Designing an antibody Fv against a Rieske protein

The target is a Rieske (2Fe-2S) protein from Desulfuromonadia: MEKHPQTRRTFITTLAMLLASGGVLVRYLLPRTSRERRVLVRADITDIPVNGALVFKTERVALMRTENRFSALSLVCTHLGCTVNVTENSLACPCHGSIFDRQGAVIKGPAGRALSRLEWTEQDGIITVYRS

The starting Fv, numbered sequentially along each chain, is: VH: EVQLQESGPSLVKPSQTLSLTCSVTGDSITSDSWSWIRKFPGNKLEYMGYIDPDGKTYYHPSLKSRISITRDTSKNQYYLQLNSVTTEDTATYYCARLSPGYWGQGTSVTVSS VL: DIVLTQSPATLSVTPGDSVSLSCRASQSIDDFLHWYQQKSHESPRLLIKYASTLASGIPSRFSGSGSGTDFTLSINSVETEDFGMYFCQQVYQHPYTFGGGTKLEIK

Folding the sequences together gives this model.
Amino acid sequence: MEKHPQTRRTFITTLAMLLASGGVLVRYLLPRTSRERRVLVRADITDIPVNGALVFKTERVALMRTENRFSALSLVCTHLGCTVNVTENSLACPCHGSIFDRQGAVIKGPAGRALSRLEWTEQDGIITVYRS
Amino acid sequence: EVQLQESGPSLVKPSQTLSLTCSVTGDSITSDSWSWIRKFPGNKLEYMGYIDPDGKTYYHPSLKSRISITRDTSKNQYYLQLNSVTTEDTATYYCARLSPGYWGQGTSVTVSS
Amino acid sequence: DIVLTQSPATLSVTPGDSVSLSCRASQSIDDFLHWYQQKSHESPRLLIKYASTLASGIPSRFSGSGSGTDFTLSINSVETEDFGMYFCQQVYQHPYTFGGGTKLEIK
């Protein structure tokens, strides 16, 4: 006389072990696609002057605006790392006199490379700028 | 309107110095950086260097030993000198403002004996 | 030095066609790329600055796109005055460099 309870108990425990193993396998085999982007600054679009800039001195970031087009520039001078000042029509490094245009291209050395562009997103009228 | 015009000889002998002038009107040469660019036969463009508002220069590394860019702010002109030319320096030479959009008409220079 | 590779070297089209010209950089240059047109016996004319911004006075049939290493100049409905040479230039870092050019010619 065979015992149905033993066969069913073995089935249930085997199924539980297979589900646990599959969960562990999925945990280790699924690619990790999510990465945490570090937020540098946030700003309301309405705080950014039209055809101007919003400057974050501590974070060394400028949010540039031309009409409704935006860009985020690092204010770290590509010569020796001084903080670049935003002026009326350009960006000027006070240390050795490098000048960059409003897009960050070099227009006067000694810097030889453009200012870094920073990644940014917009959601619900808020611009978020990320560390590169 | 900003205008640039190149002038200088169209023929230079090997081993001599090529000297060109760029005359600028409609802008001060102390308000921007000003470039020399050349186009070789076969349509290859080379950025040679510039002079900045303070009179400091940047030169392409391949030319650094024989190029000089200078200026005369009272005439609103800047200059190219290229020493020890060879036939490989045969090109059309352009002056241009570094803030983009303004180029001279170009001047054709042949280096030949 | 940052090498810019333009393709195709020659592109033969009929007026009214829409075309795309490619410029590829040997390293990322963000959007620090300009496009120029040069017709025979003329100086280069700025078409597009910073990859996608139309220069003043340039017809809206010209447009630019791309960032990083791959850039495209597009001409919607080529007109007879558009035939000539097209060059890209990087302004990301010294020395500034140009592409080898694409010749746009009538078929």

Every structure and binding effect described here is computed, and none comes from a laboratory measurement.

The first variant makes the replacement Q to E at light-chain position 93, where the glutamine rests against target R113. How would you characterise the outcome?

Prediction: Greatly impaired binding. The model finds no reliable placement for the Fv. An acid beside an arginine looks attractive, so the contacts do not explain this loss.

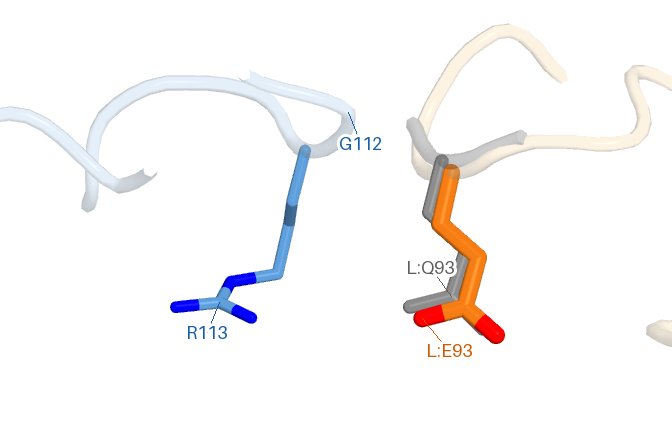
Light-chain Q to E at position 93 near target G112 and R113, overlaid on the parent pose, with the old side chain gray, the new one orange and target residues blue. The close-ups each come from a single predicted structure, whose polar contacts are dashed; some don't hold up in repeat predictions, and the text doesn't count them.

Is binding impaired by combining heavy-chain S to Y at position 31 and D to N at 52 with light-chain D to F at 30? The serine has no stable target contact, heavy-chain D52 touches target K108, and light-chain D30 touches target R117.

Prediction: Yes, severely, and no dependable complex forms. Removing acids beside basic residues may contribute, but no replacement can be singled out.

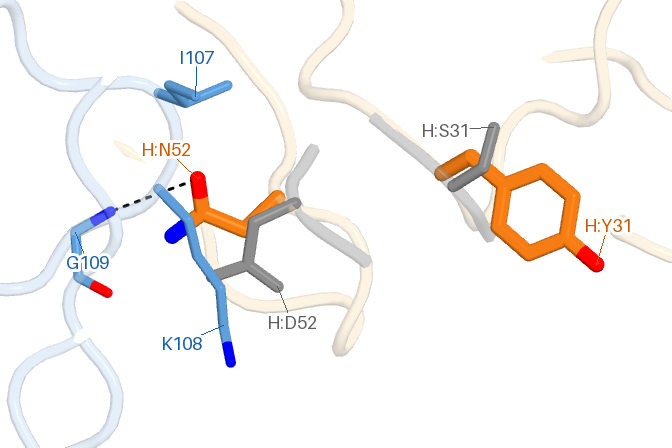
Heavy-chain D to N at position 52 and S to Y at 31, with target I107, K108 and G109.

Light-chain F32 lies against target Q103, G104, A105, A114 and R117. Would you call F to Y at position 32 a gain or a loss?

Prediction: Seemingly a large loss. The binding mode becomes uncertain, perhaps because the added hydroxyl is hard to accommodate in this sequence context.

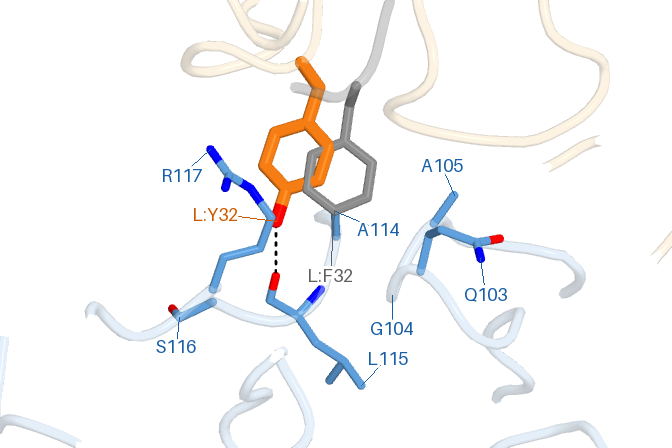
Light-chain F to Y at position 32, with target Q103 to A105 and A114 to R117.

Heavy-chain Y50 grazes target V106, K108 and G109, heavy-chain D52 touches K108, and light-chain Y96 hydrogen-bonds to the V106 backbone. True or false: binding suffers with heavy-chain Y to W at position 50 and D to F at 52, plus light-chain Y to F at 96.

Prediction: True, it binds far less well, with no credible docking. Extra bulk near target K108 or the missing hydroxyl could be responsible.

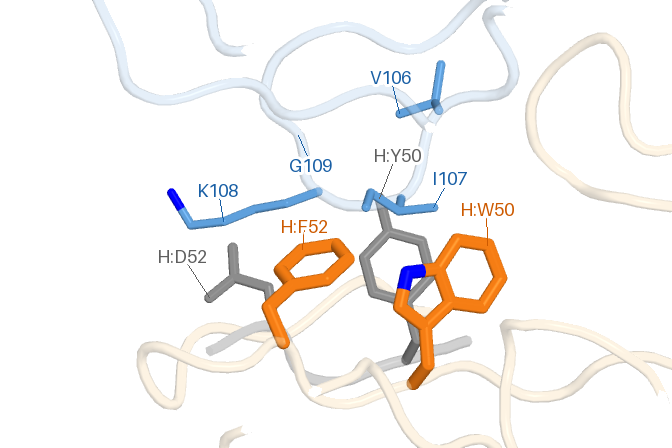
Heavy-chain D to F at position 52 and Y to W at 50, with target V106 to G109.

Heavy-chain D54 forms a salt bridge with target K108. Does D to P at position 54 weaken binding?

Prediction: Yes, sharply, leaving the Fv without a settled position. Proline removes the charge and constrains the loop backbone, and either could matter.

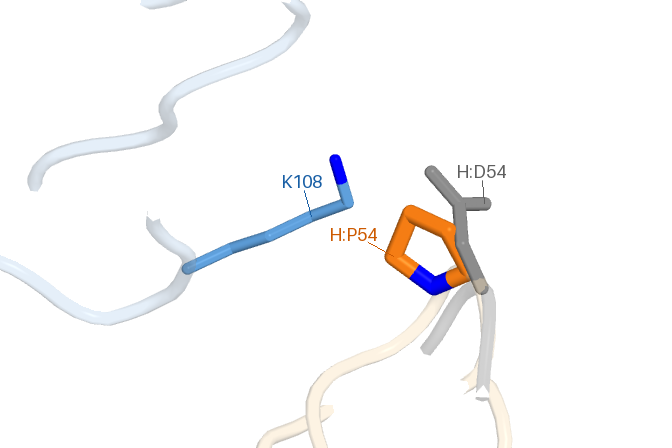
Heavy-chain D to P at position 54 beside target K108, overlaid on the parent pose.

Heavy-chain S99, in CDR-H3, only brushes target I107. Could S to G at position 99 cost the binder some grip?

Prediction: No, the grip tightens. Glycine makes no lasting target contact, but light-chain T53 gains a hydrogen bond to target R69. The benefit may be indirect, through a more adaptable loop. This variant becomes the parent sequence, on which further replacements are made.

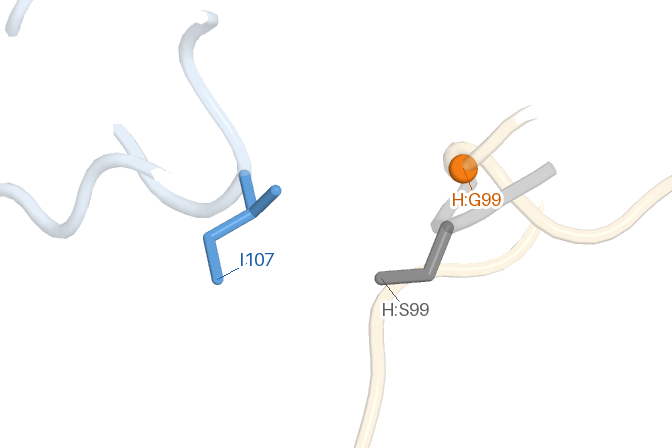
Heavy-chain S to G at position 99 beside target I107.

Light-chain D30 now touches target R117 and hydrogen-bonds to its backbone, light-chain F32 covers the patch around target A105 and A114, and light-chain H94 pairs backbone to backbone with target G112. How would you characterise D to Y at position 30, F to Y at 32 and H to L at 94 together?

Prediction: Greatly improved binding. On the light chain, Y30 lies against target S116 and R117, while Y32 keeps the old ring's contacts and adds hydrogen bonds to the backbone of target Q103 and L115. Light-chain L94 preserves the G112 bond, which needs no particular side chain. Light-chain Y92 gains packing against target A114, and the bond to target R69 disappears.

Tyrosine at 32 was harmful alone, so its fit probably depends on the accompanying replacements or on heavy-chain G99. All three replacements join the parent sequence.

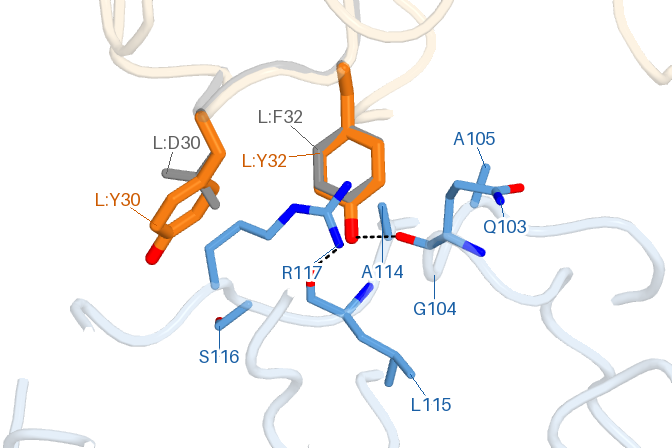
Light-chain F to Y at position 32 and D to Y at 30, with target Q103 to A105 and A114 to R117.

Is binding impaired by light-chain Y to R at position 30, D to Y at 31 and Y to V at 96? In the parent sequence, Y30 touches target S116 and R117, D31 forms a salt bridge with R117, and Y96 now only skims target V106.

Prediction: Yes, heavily, and no convincing complex emerges. Losing the salt bridge while placing a positive charge near target R117 is a plausible cause, though not an isolated one.

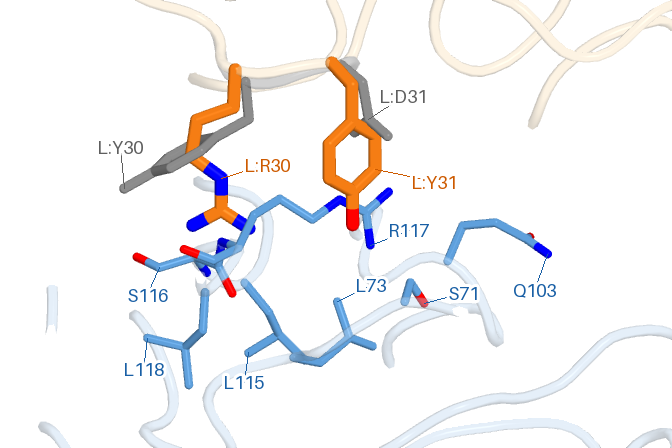
Light-chain Y to R at position 30 and D to Y at 31 near target L115 to L118, overlaid on the parent pose.

Given how lightly light-chain Y96 meets target V106, is Y to N at position 96 a gain or a loss, in your view?

Prediction: Seemingly a major loss. Asparagine makes no consistent target contact. So faint an original contact hardly explains the drop, and the ring may instead support the surrounding binder loops.

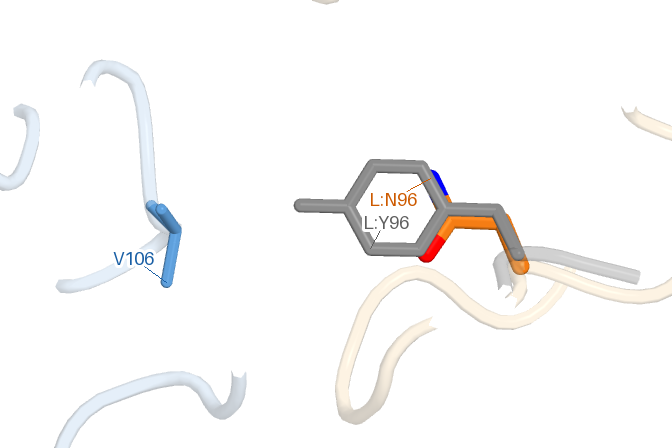
Light-chain Y to N at position 96 beside target V106.

Heavy-chain S33 and Y50 currently hydrogen-bond to the backbone of target I107 and G109, respectively, while light-chain Y96 grazes V106. True or false: binding declines with heavy-chain S to I at position 33 and Y to G at 50, plus light-chain Y to H at 96.

Prediction: True, it binds much less well and cannot be placed reliably. Neither new heavy-chain residue has a hydroxyl for those bonds, although losing light-chain Y96 might be damaging enough alone.

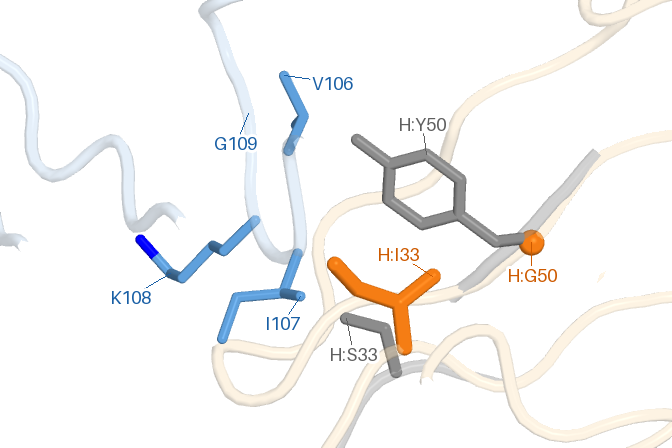
Heavy-chain S to I at position 33 and Y to G at 50 near target V106 to G109, overlaid on the parent pose.

Do light-chain Y to F at position 30, Y to F at 32 and Q to L at 93 weaken binding? Y30 contacts target S116 and R117, Y32 bonds to the target backbone at Q103 and L115, and Q93 lightly meets target G112 and R113.

Prediction: Yes, greatly. Light-chain F30 keeps target R117 but loses S116, light-chain F32 loses the hydrogen bonds and the L115 contact, and light-chain L93 rests on target R113. This suggests that the hydroxyls matter here, although the leucine could share the blame.

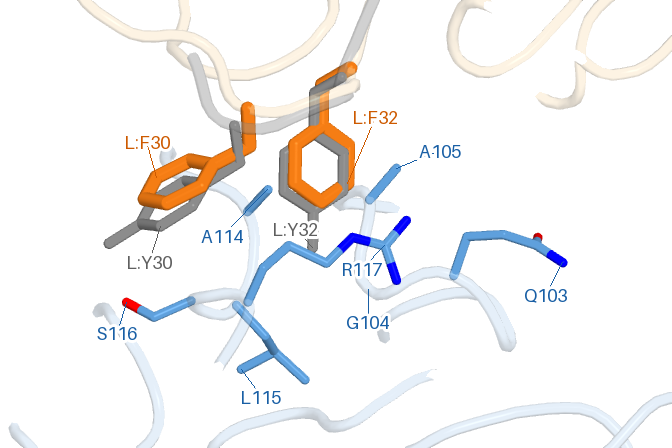
Light-chain Y to F at positions 32 and 30, with target Q103 to A105 and A114 to R117.

Light-chain Y32 bonds to target Q103 and L115, light-chain Y50 bonds to D101 and touches Q103 and A105, and light-chain Y92 lies along R113 and A114. Could Y to R at position 32, Y to R at 50 and Y to T at 92 cost some grip?

Prediction: Yes, the grip loosens drastically, with no trustworthy arrangement. Lost aromatic packing and added positive charge near the target's arginines may both contribute.

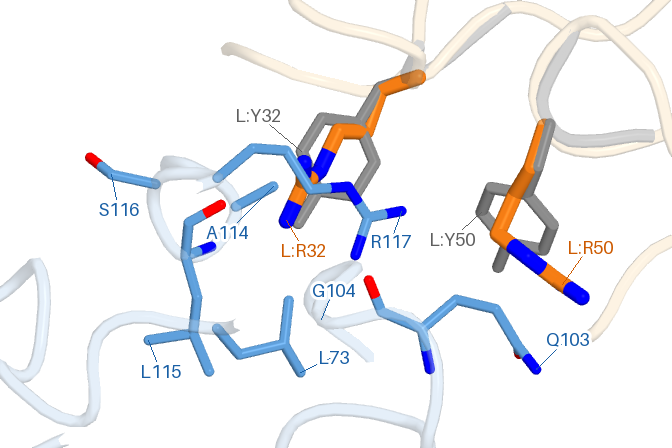
Light-chain Y to R at positions 32 and 50 near target Q103, G104 and A114 to R117, overlaid on the parent pose.

Light-chain Y32 both packs and hydrogen-bonds across the target segments around Q103 and L115. How would you characterise Y to Q at position 32 alone?

Prediction: Strongly impaired binding, with no well-defined complex. Glutamine can form hydrogen bonds, but probably lacks the reach and flat surface that tyrosine supplies.

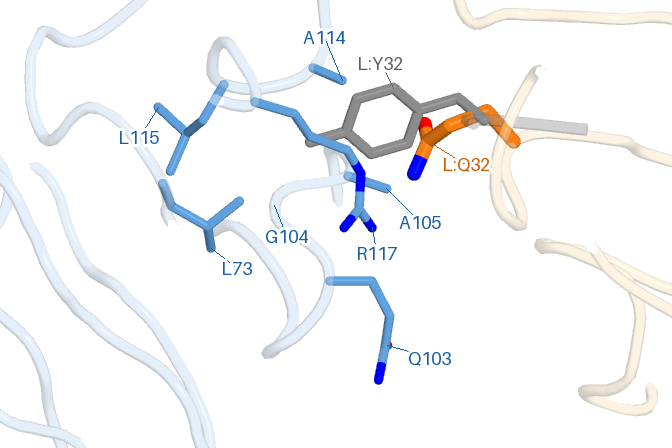
Light-chain Y to Q at position 32, with target Q103 to A105, A114, L115 and R117.

Heavy-chain L98, in CDR-H3, sits against target I107. Is binding impaired by L to I at position 98?

Prediction: Not at all; it is enhanced. Isoleucine touches the same residue, so the contacts alone do not explain the gain. Branching closer to the backbone may suit this hydrophobic spot. The replacement enters the parent sequence.

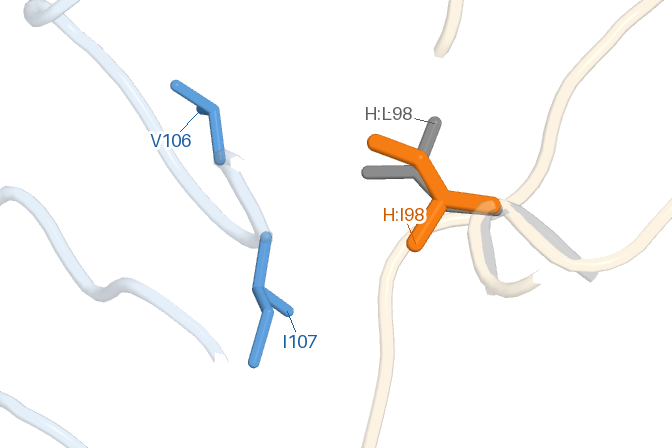
Heavy-chain L to I at position 98, with target V106 and I107.

Light-chain Y30 leans on target S116 and R117. Would you judge Y to L at position 30 a gain or a loss?

Prediction: Seemingly a steep loss, and the docking becomes uncertain. Leucine is shorter and not flat, so it probably cannot cover this stretch as tyrosine does.

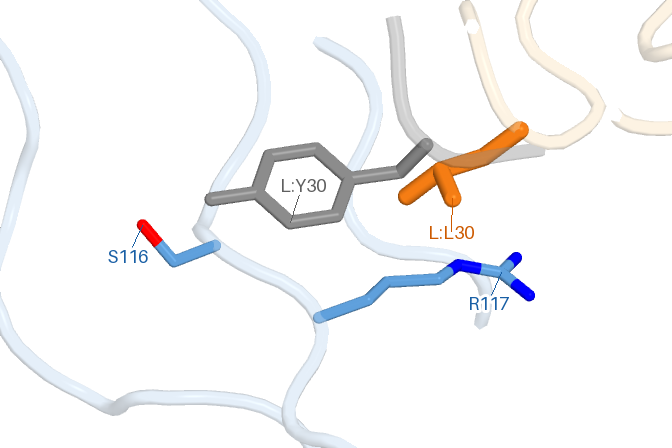
Light-chain Y to L at position 30, with target S116 and R117.

Light-chain Y50 hydrogen-bonds to target D101, while light-chain Y92 and L94 pack and pair their backbones with target A114 and G112, respectively. True or false: Y to L at position 50, Y to R at 92 and L to M at 94 leave binding below that of the parent sequence.

Prediction: True, far below, with no clear binding mode. Leucine cannot keep the D101 bond and arginine may repel target R113, but these effects are not separated.

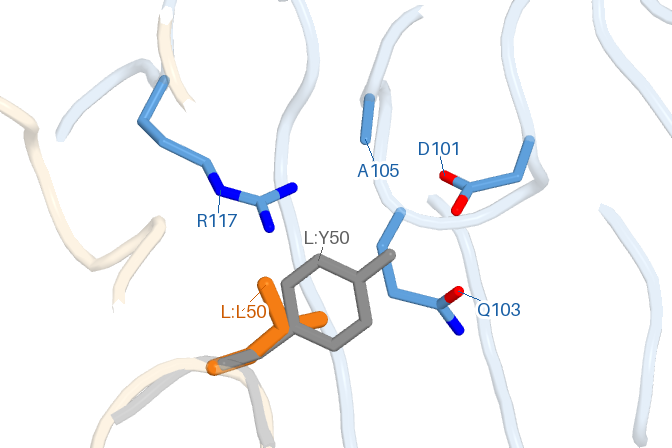
Light-chain Y to L at position 50 near target D101, Q103, A105 and R117, overlaid on the parent pose.

The best design carries heavy-chain G99 and I98 with light-chain Y30, Y32 and L94. It has a confidently modelled interface and is predicted to bind far better than the start: VH: EVQLQESGPSLVKPSQTLSLTCSVTGDSITSDSWSWIRKFPGNKLEYMGYIDPDGKTYYHPSLKSRISITRDTSKNQYYLQLNSVTTEDTATYYCARIGPGYWGQGTSVTVSS VL: DIVLTQSPATLSVTPGDSVSLSCRASQSIYDYLHWYQQKSHESPRLLIKYASTLASGIPSRFSGSGSGTDFTLSINSVETEDFGMYFCQQVYQLPYTFGGGTKLEIK

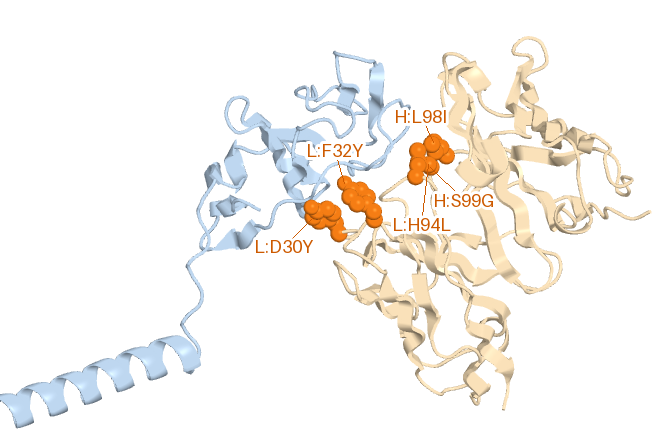
The whole final complex, with the target pale blue, the binder pale orange and side chains that differ from the start as orange spheres.

The predictions favor a binder that hydrogen-bonds to the backbone of the target's loops and meets their basic residues with acids. On the heavy chain, that means hydroxyls at S33 and Y50 for target I107 and G109, D54 opposite target K108, and hydrophobic I98 against I107, followed by glycine at 99.

On the light chain, they favor Y30 and D31 around target R117, Y32 spanning target Q103 and L115, Y50 at target D101, and backbone pairing from Y92 and L94 to target A114 and G112. Tyrosine at 32 is favored only alongside other replacements, and light-chain Y96 is worth keeping despite its faint contact.

The predictions argue against trading the light-chain interface tyrosines for non-aromatic residues, removing the salt-bridging acids, or placing glutamate at light-chain 93. Added arginines near target R113 and R117 also look unfavorable, though they appear only in combined variants.